The binder covers a patch of bacterial thioredoxin built largely from loops, where a tryptophan and several aliphatic side chains lie alongside a serine, an arginine and some accessible backbone. It is a 91-residue minibinder, and it meets this surface mainly with its second and third helices.

The target's sequence: MPVLVDAWAAWCGPCKMIAPVIDELAAEMAGRVRVAKLNVDENPMTASRYNLRSIPTLLLFKGGREADRIVGVHPKSEISRRLEQLIA

The starting binder: REIVKRLRLEVSAEQYRKMTAEQLAMYILSNIIYLLGIENISQEEEDRAFALILRKVREAIAEGVEELDVDVESVNGRLGEPKIVLRPRSQ

Here is the predicted structure of the unmutated complex.
Amino acid sequence: MPVLVDAWAAWCGPCKMIAPVIDELAAEMAGRVRVAKLNVDENPMTASRYNLRSIPTLLLFKGGREADRIVGVHPKSEISRRLEQLIA
Amino acid sequence: REIVKRLRLEVSAEQYRKMTAEQLAMYILSNIIYLLGIENISQEEEDRAFALILRKVREAIAEGVEELDVDVESVNGRLGEPKIVLRPRSQ
């Protein structure tokens, strides 16, 4: 099952703007995609391991490997499209 | 025809004091991407910009600078080479 990781921090206004969109997708795609959140200030080593350089960034995993990433703010339809590509 | 957008980002003293150099670099790059509306940035472009910003942030910390001005432009929605300017705040 693909995993979407929402990388964020408290100082990131745009991260807060996309949070409801990510919650909607989690509900709509329940059982097909798992959604997790990563606070980069609380998890600096994990953020470094994934080469996170900016936020918001959505990391898309399939089979335990990063398959795609979405940097910056994007419409729900674009995020959904990329998740559907991983499921197919 | 080129669409050029320019940004000047001021990093406040509060942010400067509360963040590590790595946190500051991420804060700065995140604001650059959002405020310039960068829609498609390659990982190579992102890594290069982050490394430059981090280096400049570390230099500023070593010099005792309390504020940074970051000048950057995009061309046709793509992040070019960021121009990072260190401007010490006048006492």

Every structure and outcome here comes from a computer prediction, and none has been measured at the bench. Mutations are always in the binder, and each mutant is built from and compared with the reference, the best design so far.

Do S30→T, Y34→M, Q43→T and E46→F cost us anything in binding? Yes, predicted binding falls sharply. In the reference, the binder's S30 hydrogen-bonds to the backbone of target I55, and its E46 to target S54. Binder Y34 covers the target's P14, M17 and V73, while position 43 is peripheral. The mutant has no reliable pose, so disrupted hydrogen bonds are only a plausible cause.

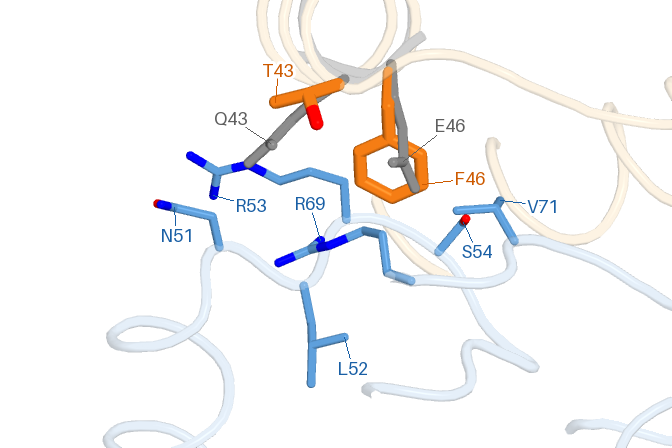
E46→F and Q43→T overlaid on the reference pose near target R53, S54 and R69, with old side chains gray, new ones orange and target residues blue. In every panel, a dashed line is a polar contact in that particular model; the text goes by what most predictions agree on, which may be fewer bonds.

True or false: with I41→T, Q43→V, D47→K and F50→D, the binder no longer binds as well as the reference? True, it is predicted to bind far less well, and its placement is uncertain. Binder I41 normally touches target V71, while binder D47 and F50 meet target R53 through a salt bridge and packing, respectively. Lysine at 47 would turn that attraction into repulsion, which may contribute.

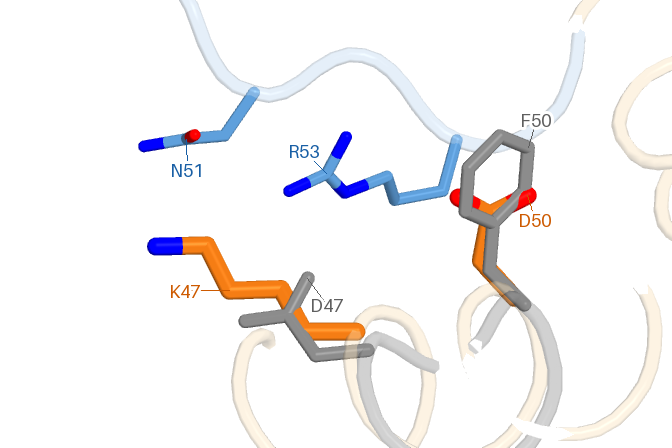
D47→K and F50→D overlaid on the reference pose beside target N51 and R53.

Do Q15→L, Q43→R, F50→Y and E63→R strengthen or weaken the complex? They strengthen it, according to the prediction. Where glutamine only grazes the target, the new R43 forms a salt bridge with target E66 and lies against target R69, despite their like charges. Tyrosine at 50 keeps the contact with target R53, and positions 15 and 63 make no lasting contact. The salt bridge is an appealing explanation, though it is not tested alone. All four mutations enter the reference.

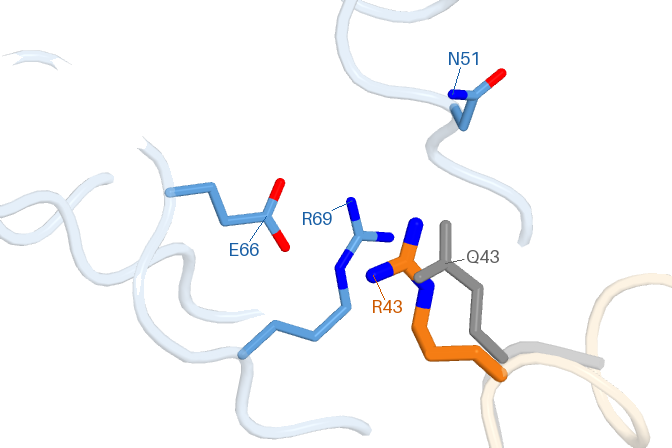
Q43→R with target N51, E66 and R69.

Is there a binding cost to S30→D and R43→A? Yes, a large predicted one, with no dependable pose. Alanine cannot make the salt bridge to target E66, and aspartate would put a charge where serine nestles among target W11, S54 and I55. Either change could be responsible.

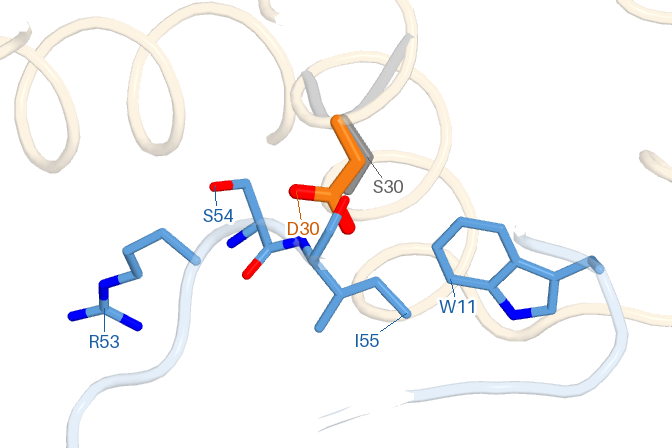
S30→D overlaid on the reference pose among target W11, S54 and I55.

True or false: Y27→L, E39→Y, I41→Q and E46→Y leave the binder with a looser grip than the reference? True, the predicted grip is far looser, and no convincing arrangement emerges. The mutations remove an aromatic neighbor of target W11, a hydrophobic contact with target V71 and the carboxylate that bonds to target S54. Position 39 has only a glancing contact to lose.

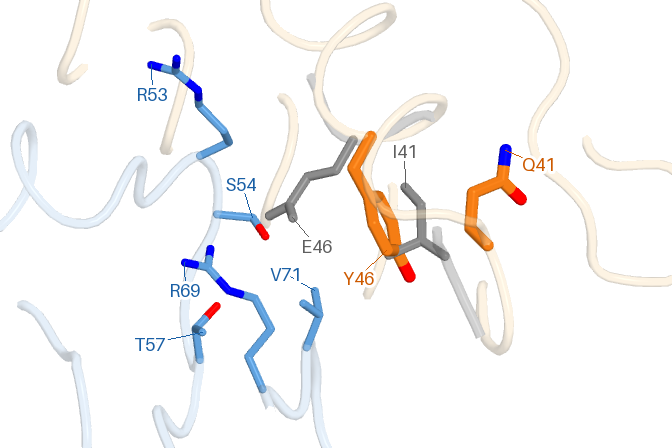
E46→Y and I41→Q with target R53, S54 and V71.

Do Y27→T, I41→P, E46→F and R48→E strengthen or weaken the complex? They greatly weaken the modelled complex, leaving its geometry unresolved. Position 48 has no regular target partner, but the other three normally touch the target's W11, V71, R53 and S54 between them. Phenylalanine cannot replace glutamate's hydrogen bonds, and proline may reshape the binder's loop.

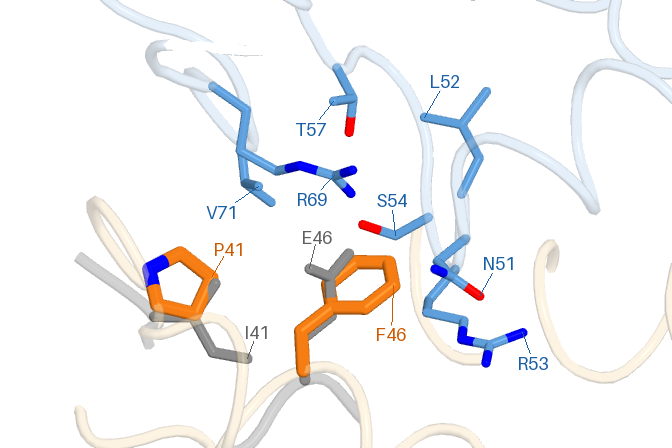
E46→F and I41→P overlaid on the reference pose near target R53, S54 and V71.

Do M26→L, Y27→H, S30→T and E46→L cost us any binding? Yes, much of the predicted binding goes, along with any clear pose. The binder's M26 normally fits among target W11, V40 and L52 through I55. Branched side chains at 26 and 30 may fit this area poorly, but the altered ring beside target W11 and the missing carboxylate at 46 are suspects too.

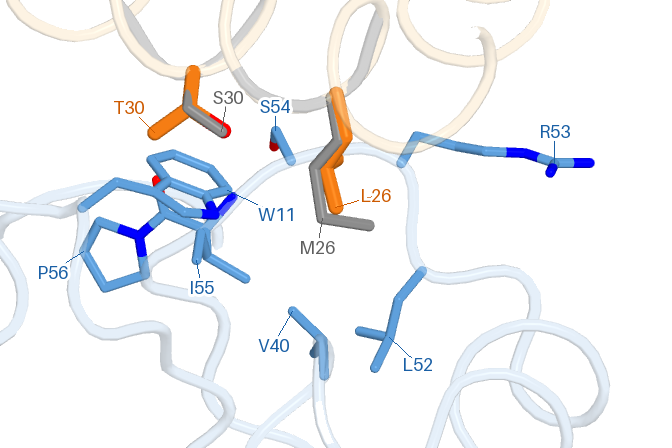
M26→L and S30→T overlaid on the reference pose against target W11, V40 and I55.

True or false: with L29→K and D47→Q, binding falls short of the reference? True, it is predicted to fall far short. In the reference, leucine rests on target R53 and S54, and aspartate pairs with that same arginine. Adding a positive charge while removing a negative one probably makes a poor home for it, though there is no trustworthy pose to check.

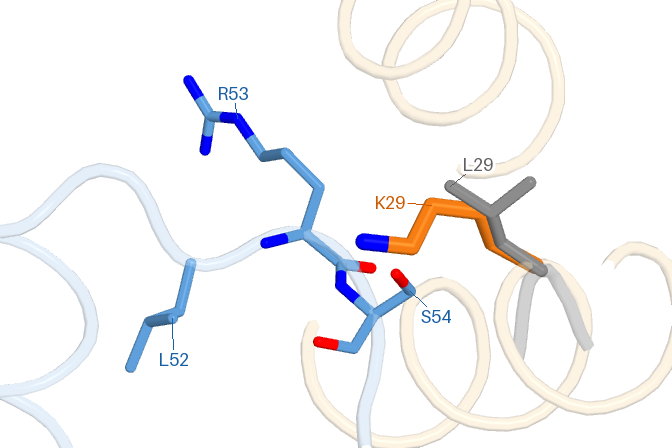
L29→K overlaid on the reference pose beside target L52, R53 and S54.

Do M26→R, E39→P, Y50→F and I61→L make the complex stronger or weaker? Weaker, in the prediction. Arginine at 26 still touches target V40 and S54 and gains a hydrogen bond to the backbone of target L52, but gives up methionine's packing with target W11, R53 and I55. That loss may outweigh the new bond. Position 39 also loses its faint contacts, while 50 stays on target R53 and 61 remains off the interface.

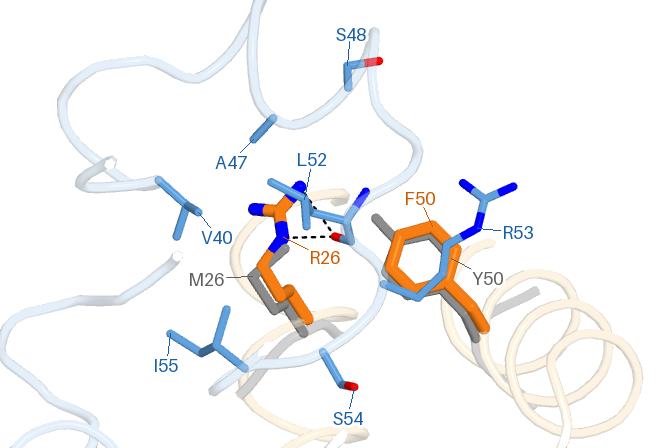
M26→R and Y50→F with target V40, L52, R53 and S54.

Do we give up any binding with M26→Y, Y34→E, R43→D and E46→F? Yes, the computed loss is large, and the binder cannot be placed with confidence. A rigid ring replaces the flexible methionine, a charge replaces the ring on target P14, M17 and V73, and an acid would face target E66. With the side-chain bonds to target S54 also impossible, no single cause stands out.

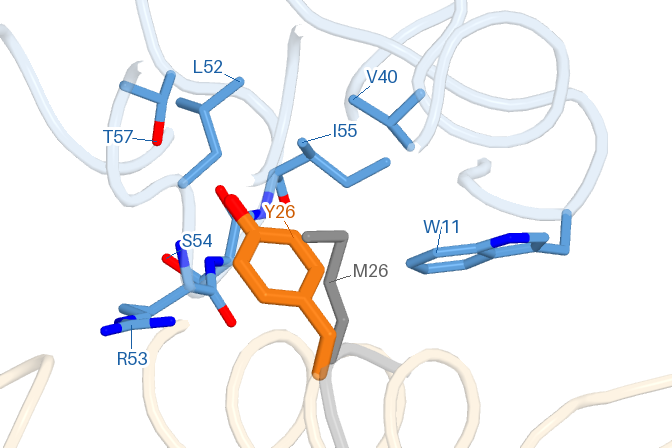
M26→Y overlaid on the reference pose among target W11, V40, L52 and I55.

True or false: with S30→D and I33→T, the binder no longer matches the reference? True, expected binding is far poorer and the pose is doubtful. Binder I33 only brushes target S54, V71 and G72, whereas binder S30 bonds directly to the target's backbone. Burying aspartate there is probably costly, although a contribution from position 33 cannot be excluded.

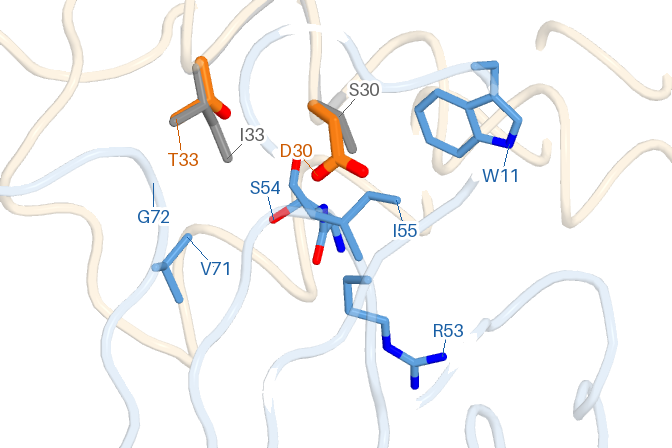
S30→D and I33→T overlaid on the reference pose near target W11, I55 and V71.

Do Y27→M and L29→Y strengthen or weaken the complex? They are predicted to weaken it greatly. Both positions keep their partners, with methionine on target W11 and tyrosine on target R53 and S54. Elsewhere, however, the binder's S30, I41 and R43 lose their packing against the target's I55, V71 and R69, respectively. Perhaps the new shapes nudge the rest of the interface out of place.

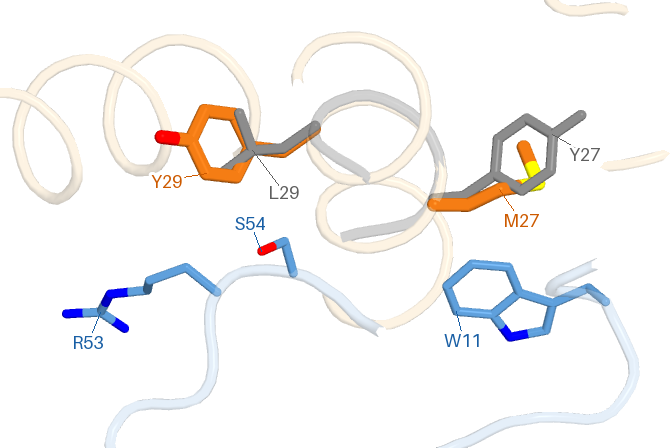
L29→Y and Y27→M with target W11, R53 and S54.

Do M19→H, Y27→H, Y34→R and E46→D cost us anything? Yes, predicted binding drops steeply. Histidine at 27 still meets target W11, but the one at 19 hardly does. Arginine at 34 keeps target P14 and loses M17 and V73. The shorter acid at 46 retains target R53 and a hydrogen bond to target S54, but misses that serine's backbone and target V71. The effects seem to spread: binder Q23 loses its bond to target D41, and binder M26 leaves target W11 and I55.

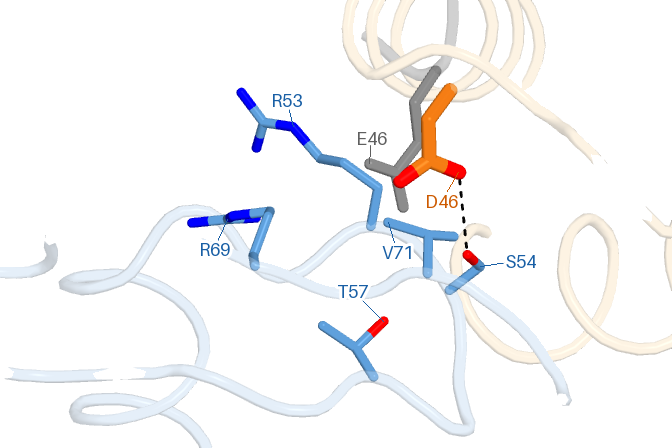
E46→D with target R53, S54 and V71.

True or false: L29→S, S30→T, E46→K and D47→E make the design bind less well than the reference? True, it is modelled to bind far less well, with no settled pose. Serine offers target R53 less surface than leucine does, and lysine would bring a like charge beside it. Threonine's extra methyl might also crowd the hydrogen bond to target I55.

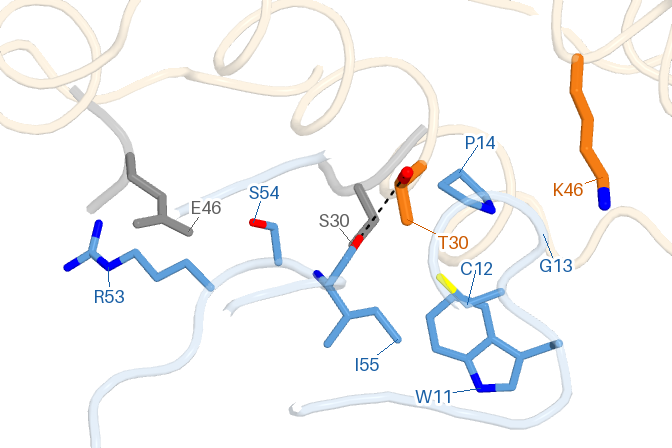
S30→T and E46→K with target W11, R53, S54 and I55.

Do E10→L and V57→A strengthen or weaken the complex? They strengthen the predicted complex. Position 10 lies in the binder's first strand and 57 in its third helix, and neither holds a target contact before or after. Binder M19 even loses its packing with target W11, so the contacts do not explain the gain. Both mutations are carried into the reference.

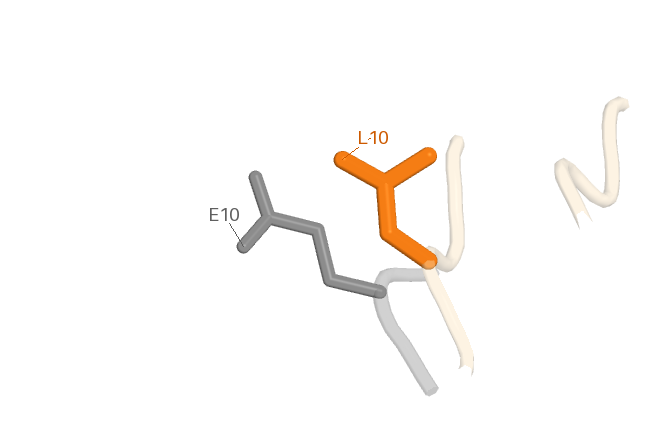
E10→L, with no target residue close enough to draw.

Is any binding sacrificed with S30→L and Y34→I? Yes, a great deal by prediction, and the docking becomes uncertain. Leucine is bulkier than serine and lacks a hydroxyl to offer the backbone of target I55. Isoleucine is hydrophobic, but may not span target P14 and V73 as tyrosine does.

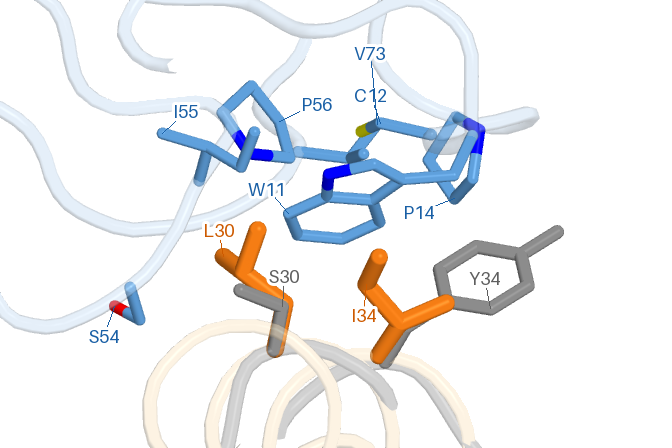
Y34→I and S30→L overlaid on the reference pose near target P14, I55 and V73.

True or false: with M26→Q, E39→Q, E46→S and D47→E, the binder holds on less well than the reference? True, its computed hold is far weaker. Glutamine at 26 bonds to the backbone of target L52, but keeps only target W11 of methionine's packing partners. Position 39 loses the backbone hydrogen bond it makes to target H74 in the current reference, and serine at 46 makes no sustained contact. Glutamate at 47 preserves the salt bridge to target R53, but binder R43 parts from target E66 and R69. These losses probably add up.

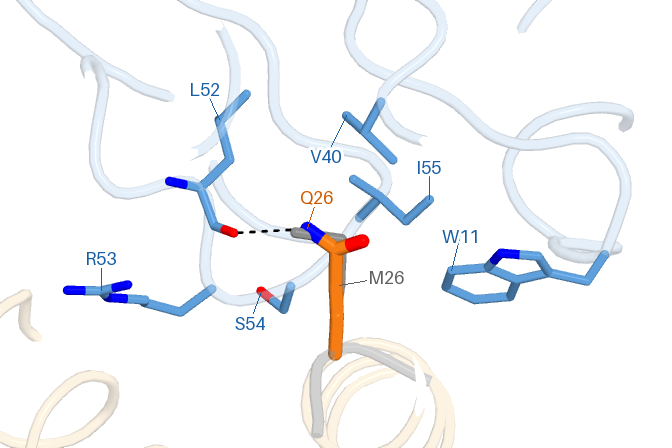
M26→Q with target W11, V40, L52 and I55.

Do L29→R, Y34→E, E46→R and Y50→R cost us binding? Yes, the predicted cost is severe, and no credible pose is found. Positions 29, 46 and 50 all border target R53 in the reference, so arginines there would probably repel it. Glutamate also seems a poor substitute for a ring on the nonpolar P14 and V73 of the target.

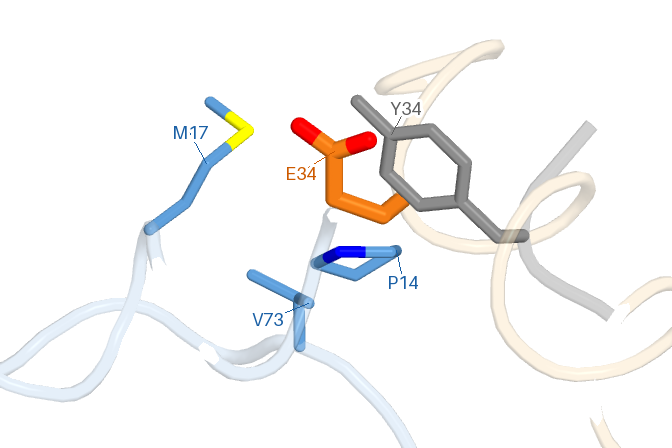
Y34→E with target P14, M17 and V73.

The best design overall carries E10→L, Q15→L, Q43→R, F50→Y, V57→A and E63→R. It is predicted to bind better than the starting design, with a confidently modelled interface.

Its sequence: REIVKRLRLLVSAELYRKMTAEQLAMYILSNIIYLLGIENISREEEDRAYALILRKAREAIARGVEELDVDVESVNGRLGEPKIVLRPRSQ

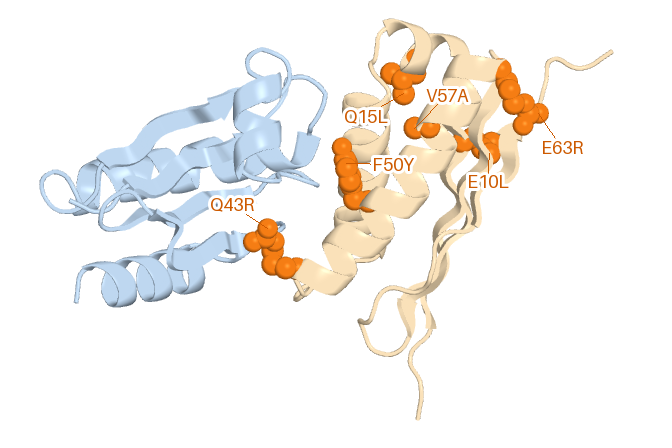
The final complex, with the target pale blue, the binder pale orange and the side chains that differ from the start as orange spheres.

What does this target want from a binder? Because mutations always come in groups, preferences at single positions are inferences. On the binder's second helix, the predictions favor a flexible, nonpolar methionine at 26 and a small serine at 30 that bonds to the backbone of target I55. Around them sit glutamine at 23 for target D41, tyrosine at 27 on target W11, leucine at 29 on target R53 and S54, and tyrosine at 34 across target P14 and V73.

In the following loop and third helix, they favor a backbone bond from 39 to target H74, a hydrophobic residue at 41 on target V71, and arginine at 43 within reach of target E66. Glutamate at 46 has the length to bond with both the side chain and the backbone of target S54, while an acid at 47 and an aromatic ring at 50 attend to target R53. Changes away from the interface can help as well. The predictions argue against positive charge around target R53, extra bulk at 29 or 30, polar replacements for the methionine at 26, charge at 34, and shortening or removing the acid at 46.